The target is a DNA-binding protein from Comamonadaceae.

Target sequence: MSIDQNGEQAKASPSLDLETRTTIDTATAAFYFSRRPKTLNKWAVYGSGPLQPIRINGRLAWNVAEIRTILAGGSQ

Starting minibinder sequence: PSKEATELMEKILAKAREFFSVLGDDEEDLIQEALQDYLNGGSIRLKQLVEYMRLQYEFEEDPKIKKEAKKPLEEAEEAFKEFDKAWKKENQ

In silico complex, binder last:
């Protein structure tokens, strides 16, 4: 019985490797960047960050593939 | 810049300070950027400041804070609508 299971579930912010959505909300994107959500809101309005979101139904949506690309470059 | 546009810009900045105080945020750098842009003959940073206020309001989930932030936000937005009219008239 060395089985690790079942209590494990995705919280509101799964690890990026486990993320299956195409777009995510600002809180989740901020978690992946290790930033406050207000930082991403500033990126959205002022164009001061590494990517821009789109609006879907009045809410900001951040592209996960773009997040992965940006964070992969930071390993250098 | 006209006296009318300047007074409206000042009102927007005052309401931005009130708004961020309600949120518990210090955004004086953004307020100063909007002021500098205006003094340099621009209006884009003032527009961005008001857009950022709306986005922070939409993100706020605490109903008490959101209720108190609504008035300064709406006053800043209304002042910006009047500012934009005055600004466009000046450039015609």
């Amino acid at each position: 019985m060395s089985i690790d299971q079942n209590g494990e579930q995705a919280k509101a912010s799964p690890s990026l490797d486990l993320e299956t959505r195409t777009t995510i909300d600002t809180a989740t994107a901020a978690f992946y960047f290790s930033r406050r959500p207000k930082t991403l809101n500033k990126w959205a309005v002022y164009g001061s960050g590494p990517l821009q979101p789109i609006r879907i139904n009045g809410r900001l949506a951040w592209n996960v593939a773009e997040i992965r690309t940006i964070l992969a470059g930071g390993s250098q | 810049p006209s006296k009318e546009a300047t007074e409206l810009m000042e009102k927007i900045l005052a309401k931005a300070r009130e708004f961020f105080s309600v949120l518990g945020d210090d955004e004086e750098d953004l307020i100063q950027e909007a002021l500098q842009d205006y003094l340099n003959g621009g209006s884009i940073r003032l527009k961005q400041l008001v857009e950022y206020m709306r986005l922070q309001y939409e993100f706020e989930e605490d109903p008490k804070i959101k209720k108190e932030a609504k008035k300064p936000l709406e006053e800043a937005e209304e002042a910006f609508k009047e500012f934009d009219k005055a600004w466009k008239k000046e450039n015609q």

All structures described here, and all gains, losses and ties in binding, are computed estimates rather than measurements.

## Step 1: Gln48Ile

The starting design is the first reference. Gln48, in its third helix, rests against Val45 and Tyr46 of the target and is swapped for isoleucine.

As a variant of the reference, Gln48Ile is predicted to be a far weaker binder. The model finds no reliable placement for it on the target. Although isoleucine looks suited to these hydrophobic neighbors, it is shorter than glutamine, branches near the backbone and lacks an amide, so it may lose both reach and a polar interaction.

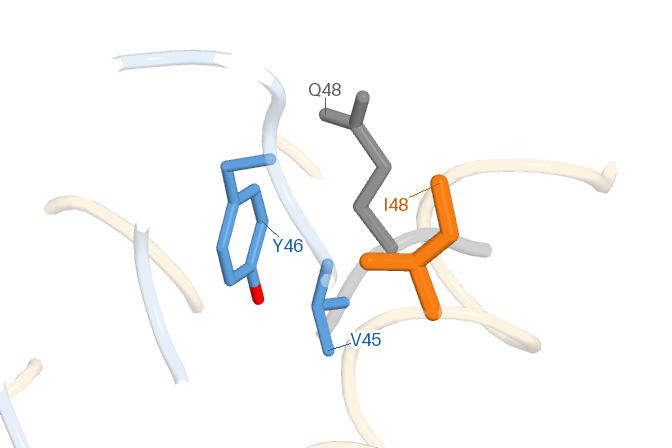
Gln48Ile beside target Val45 and Tyr46, with the old side chain in gray, the new one in orange and target residues in blue. In every panel, a dashed line is a polar contact in that particular model; the text goes by what most predictions agree on, which may be fewer bonds.

## Step 2: Gln48Ile and Tyr52Asn

Gln48Ile is now paired with Tyr52Asn. The binder's Tyr52, one helical turn along, lies against target Asn41, Lys42, Val45 and Tyr46.

The model suggests that the pair leaves affinity far lower than before, again with no dependable bound structure. Asparagine probably cannot cover the surface that the aromatic ring does, but Gln48Ile causes a large loss by itself, so the cost of removing Tyr52 remains unknown.

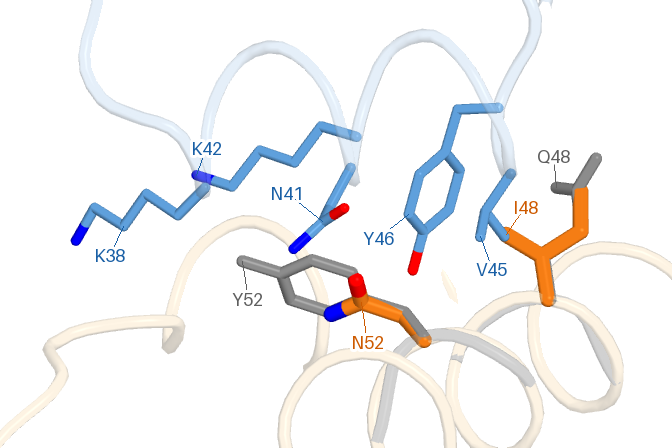
Tyr52Asn and Gln48Ile laid onto the earlier design's pose, with target Lys38, Asn41, Lys42, Val45 and Tyr46.

## Step 3: Glu60Gln

Glu60 sits in the loop after the binder's third helix and has no lasting contact with the target. Swapping it for glutamine keeps its size and removes its charge.

Relative to the reference, Glu60Gln makes the predicted interaction stronger, and this variant becomes the reference. Gln60 also stays clear of the target, so direct contacts do not explain the gain.

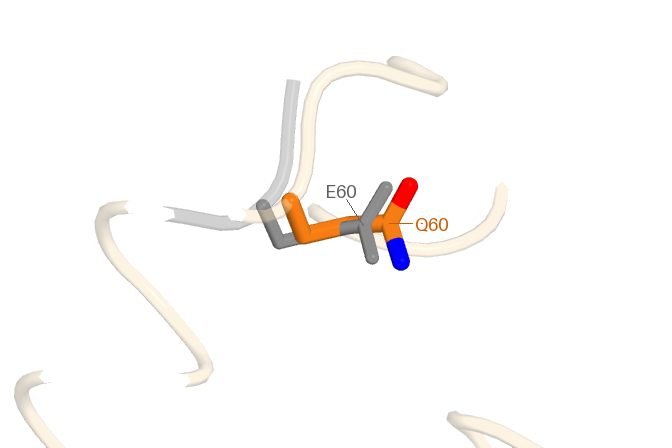
Glu60Gln, with no target residue near enough to be drawn.

## Step 4: Leu30Glu and Glu90Leu

Leu30, in the binder's second helix, leans on target Tyr46, while Glu90, in the fourth, has no regular partner on the target.

With Leu30Glu and Glu90Leu, the binder's predicted affinity falls, and neither swap is kept. Glu30 still touches Tyr46 and adds a salt bridge to target Lys42; Leu90 gains no contact. The bridge may not repay the loss of leucine's hydrophobic surface, or the swap at position 90 may carry a cost of its own.

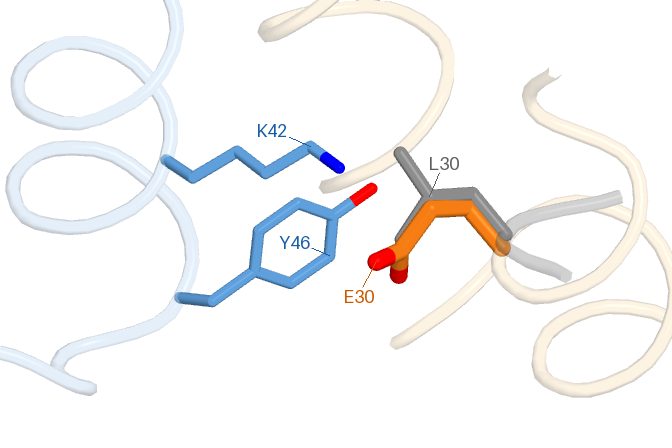
Leu30Glu with target Lys42 and Tyr46.

## Step 5: Leu30Tyr and Leu49Phe

Two binder leucines become aromatic: Leu30, which lies against target Tyr46, and Leu49 in the third helix, which only grazes that ring.

After Leu30Tyr and Leu49Phe, the binder is expected to hold the target more loosely than the reference does. Tyr30 reaches target Lys42 as well as Tyr46, whereas Phe49 remains marginal. Either ring may be too bulky for its surroundings, and touching more of the target need not mean fitting it better.

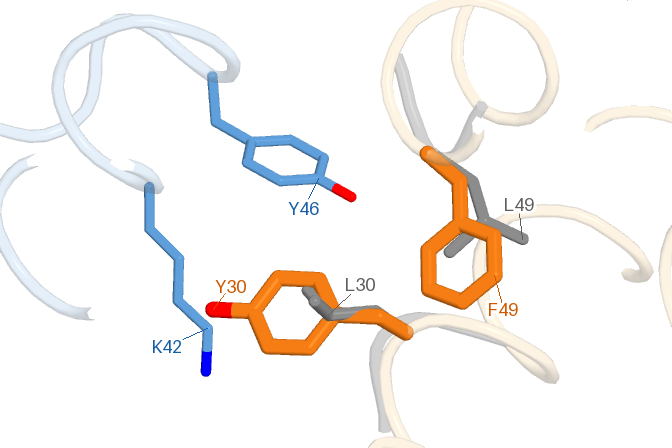
Leu30Tyr and Leu49Phe with target Lys42 and Tyr46.

## Step 6: Glu27Arg and Leu49Trp

Glu27, in a binder loop, forms salt bridges with target Lys38 and Lys42. It becomes arginine, while Leu49, at the fringe of target Tyr46, becomes tryptophan.

Predicted engagement of the target wanes sharply, and the variant has no convincing docked position. Placing a positive charge beside two lysines would turn attraction into repulsion, which is a likely cause, although the large tryptophan may also interfere.

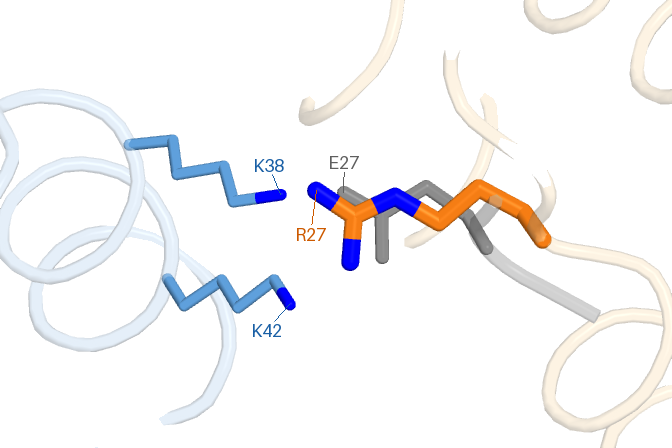
Glu27Arg laid onto the earlier design's pose, with target Lys38 and Lys42.

## Step 7: Leu55Gln and Phe59Tyr

Both swaps lie in the binder's third helix. In the reference, Leu55 nestles against target Asn41, Val45 and Leu60, and Phe59 against target Ala27 and Pro37.

The Leu55Gln and Phe59Tyr variant is predicted to be a much weaker binder, and its position on the target is uncertain. Glutamine would bring a polar amide into a largely hydrophobic contact, and tyrosine adds a hydroxyl that needs room. Either could account for the loss.

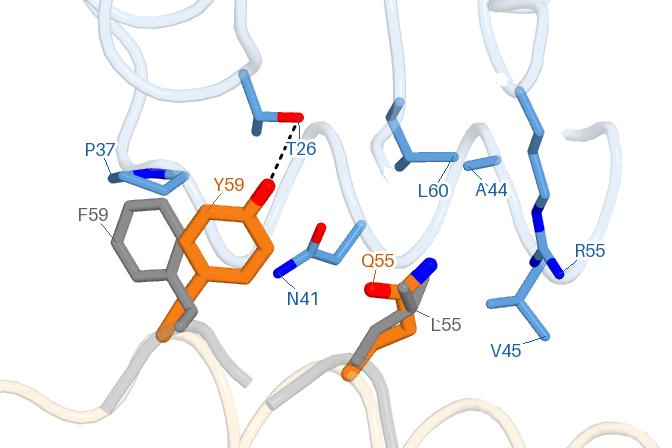
Leu55Gln and Phe59Tyr with target Thr26, Pro37, Asn41, Ala44, Val45, Arg55 and Leu60.

## Step 8: Leu49Arg and Gln56Asn

Gln56, in the binder's third helix, lies along target Lys38 and hydrogen-bonds to Asn41. It is shortened to asparagine, and Leu49, which brushes target Tyr46, becomes arginine.

The model suggests that these swaps leave affinity much lower than before, and it cannot settle on a complex. With one methylene fewer, the amide may fall short of Asn41. Arg49 also adds positive charge near a surface that already carries lysines, so the blame cannot be assigned.

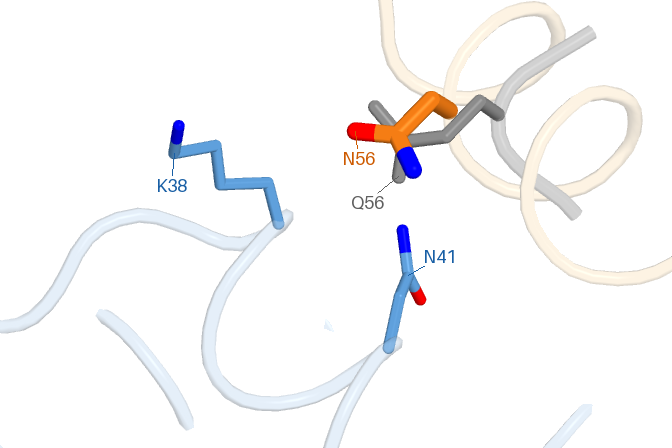
Gln56Asn with target Lys38 and Asn41.

## Step 9: Gln56Met

Here Gln56 alone is swapped, for methionine. The replacement has similar length but lacks the amide that binds target Asn41.

Relative to the reference, Gln56Met makes the computed interaction weaker. Met56 retains the packing against target Lys38 but loses the hydrogen bond. Because this is a single swap, it gives fairly direct evidence that the position benefits from a polar tip as well as from length.

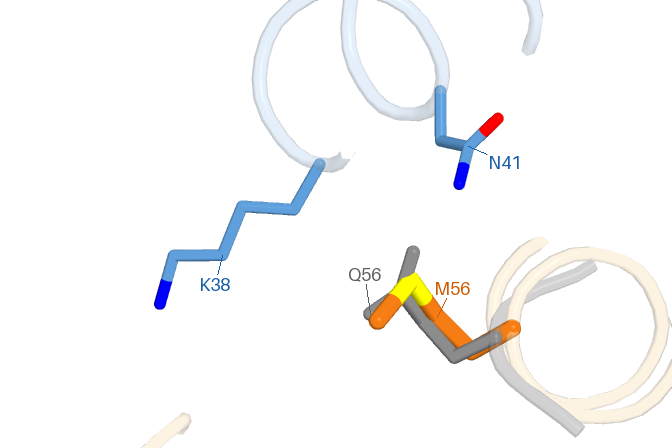
Gln56Met with target Lys38 and Asn41.

## Step 10: Gln48Ile and Leu49Met

In the present reference, the binder's Gln48 hydrogen-bonds to the backbone of target Val45, besides touching Val45 and Tyr46. Its neighbor Leu49 only skims Tyr46.

When the binder is modified by Gln48Ile and Leu49Met, its predicted affinity falls steeply, and no trustworthy pose emerges. All three variants containing Ile48 behave this way. Isoleucine's inability to make the backbone hydrogen bond is a plausible common cause, and methionine next door does not compensate.

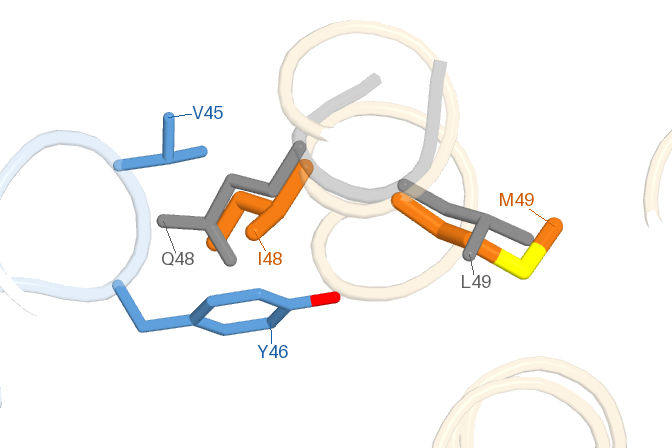
Gln48Ile and Leu49Met with target Val45 and Tyr46.

## Step 11: Phe59Asp and Lys66Ala

The binder's Phe59, which covers target Ala27 and Pro37, becomes aspartate. Lys66, in the fourth helix and without a steady target contact, becomes alanine.

After Phe59Asp and Lys66Ala, the binder is predicted to hold the target more tightly than the reference does. Both swaps join Glu60Gln in the new reference. Asp59 gives up the ring's packing and hydrogen-bonds to target Asn41, while Ala66 makes no contact. The new bond may help, as may the more negative net charge opposite a basic surface, but neither swap is tested alone.

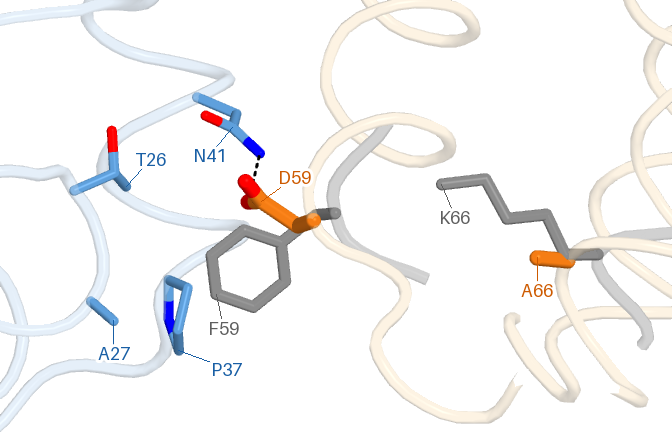
Phe59Asp and Lys66Ala with target Thr26, Ala27, Pro37 and Asn41.

## Step 12: Asp25Glu

The binder's loop residue Asp25 forms a salt bridge with target Lys38 in the starting design, but hardly reaches it in the current reference. Glutamate extends it by one methylene.

Modelled engagement by the Asp25Glu variant persists essentially unchanged, so the reference stands. Glu25 is just as marginal a partner for Lys38, suggesting that either acid serves at this edge of the interface.

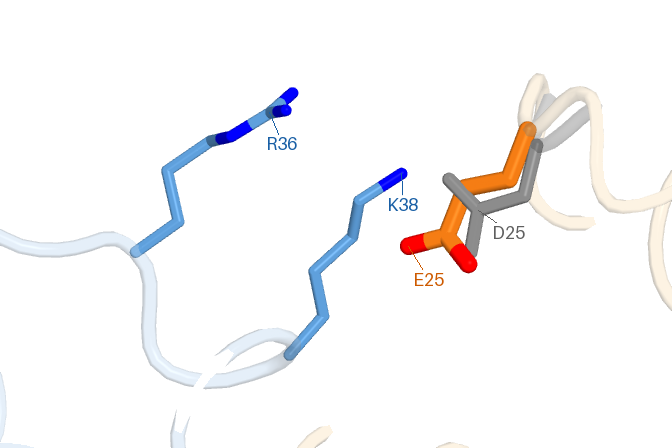
Asp25Glu with target Arg36 and Lys38.

## Step 13: Ala86Leu

Ala86, in the binder's fourth helix, makes no sustained contact with the target and is swapped for the larger leucine.

As a variant of the reference, Ala86Leu is predicted to be about an equally effective binder, and it is not adopted. Leu86 finds no target partner either. Both residues suit a helix, and the added bulk appears to be tolerated.

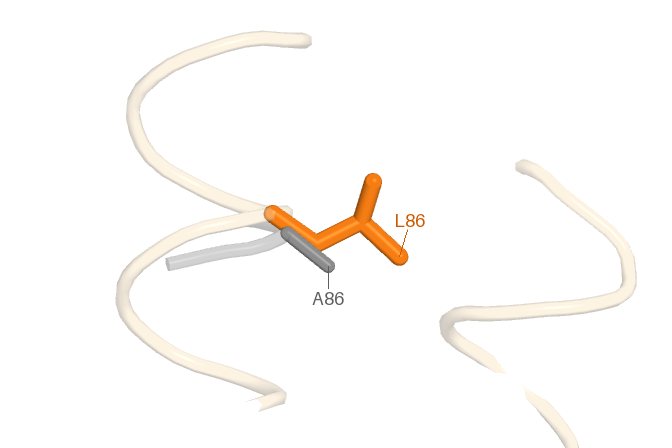
Ala86Leu, with no target residue close enough to be drawn.

## Step 14: Ile12Val

Ile12, in the binder's first helix, also lies outside the interface. Valine trims it by one carbon.

The model suggests that Ile12Val leaves affinity about where it was, and Ile12 is retained. Val12 likewise has no steady target contact, and so conservative a swap probably does little to the fold that supports the binding surface.

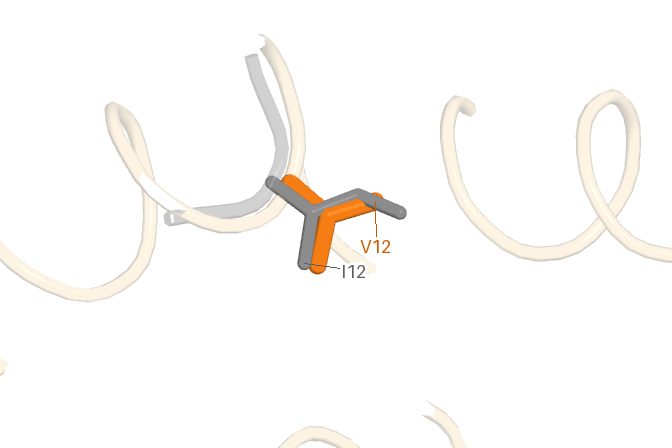
Ile12Val, with no target residue within drawing range.

## Step 15: Glu51Gln

Glu51, in the binder's third helix, rests on target Val45. Glutamine offers nearly the same shape without the charge.

Glu51Gln makes the predicted interaction neither clearly stronger nor weaker, so the reference is unchanged. Gln51 preserves the contact with Val45. A valine side chain offers no charged partner, so this contact probably depends on the shape that the two residues share.

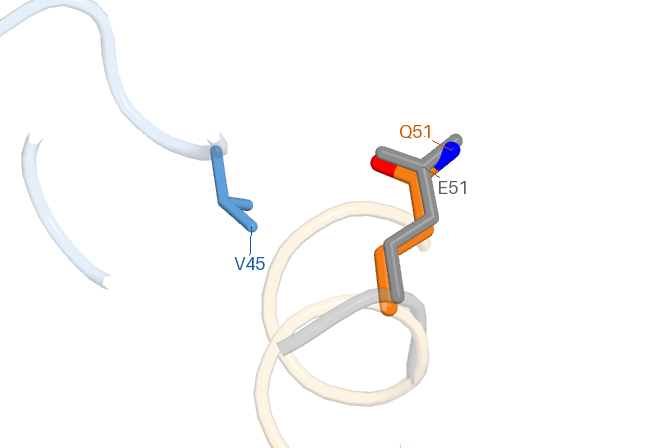
Glu51Gln with target Val45.

## Step 16: Leu30Glu and Gln56Met

Two earlier swaps are combined. The binder's Leu30 sits against target Tyr46, and its Gln56 touches target Lys38 and hydrogen-bonds to Asn41.

With Leu30Glu and Gln56Met, the binder's computed affinity falls. Glu30 touches both target Lys42 and Tyr46, forming a salt bridge to the first and a hydrogen bond to the second. Met56 keeps the Lys38 contact but again loses the bond to Asn41. Given step 9, that loss could explain the decline, and the new bonds of Glu30 do not offset it.

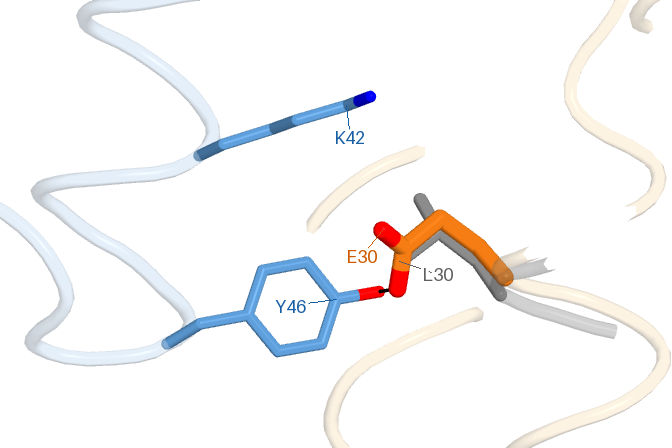
Leu30Glu with target Lys42 and Tyr46.

## Step 17: Asp25Glu and Leu30Glu

Glutamate replaces both the binder's Asp25, in glancing contact with target Lys38, and its Leu30, which lies on target Tyr46.

After these swaps, the binder is expected to hold the target about as tightly as the reference does, and neither is kept. Glu25 now forms salt bridges with target Arg36 and Lys38, while Glu30 bridges to Lys42 and still touches Tyr46. Exposed charges must give up favorable contacts with water to pair, which may be why the added bridges bring no net gain.

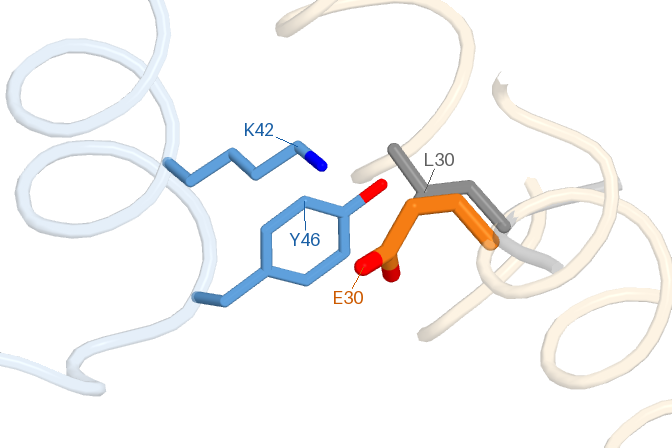
Leu30Glu with target Lys42 and Tyr46.

## What the target wants

The best design is the reference from step 11, carrying Phe59Asp, Glu60Gln and Lys66Ala. It is predicted to bind far better than the starting design, with a confidently modelled interface.

Final sequence: PSKEATELMEKILAKAREFFSVLGDDEEDLIQEALQDYLNGGSIRLKQLVEYMRLQYEDQEDPKIAKEAKKPLEEAEEAFKEFDKAWKKENQ

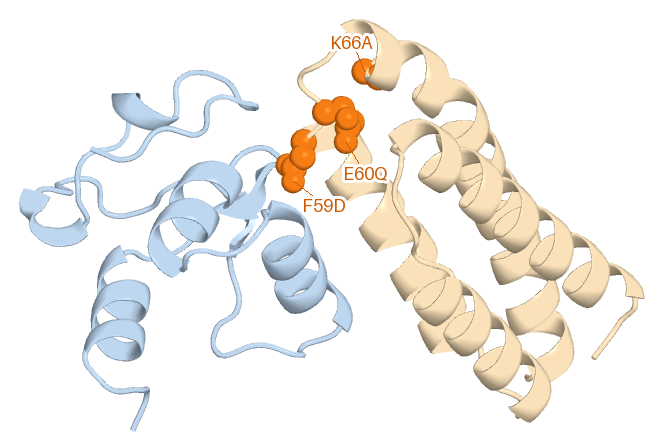
The final complex, with the target in pale blue, the binder in pale orange and side chains that differ from the start as orange spheres.

The predictions favor a binder whose third helix combines packing with well-placed hydrogen bonds along the target helix that runs from Pro37 to Tyr46. Glutamine is preferred at binder position 48, where it reaches the backbone of target Val45, and at 56, where it bonds to target Asn41. Asp59 gives Asn41 another partner. Between them, aromatic Tyr52 spans target Asn41, Lys42, Val45 and Tyr46, and hydrophobic Leu55 meets target Asn41 and Leu60. Both seem worth keeping, although neither is swapped alone. Binder position 51 accepts glutamate or glutamine.

Outside that helix, the predictions favor an acid at binder position 27, facing target Lys38 and Lys42, and no tested variant improves on leucine at 30 beside target Tyr46. Gln60 is favored despite lacking a steady contact, while Ala66 is supported only together with Asp59.

The clearest swaps to avoid are hydrophobic replacements of the binder's Gln48 and Gln56. Combinations that put a positive charge at 27, a polar residue at 55, a shorter amide at 56 or a new side chain at 49 also fare poorly in the predictions. Extra salt bridges at the rim offer no computed advantage in these variants.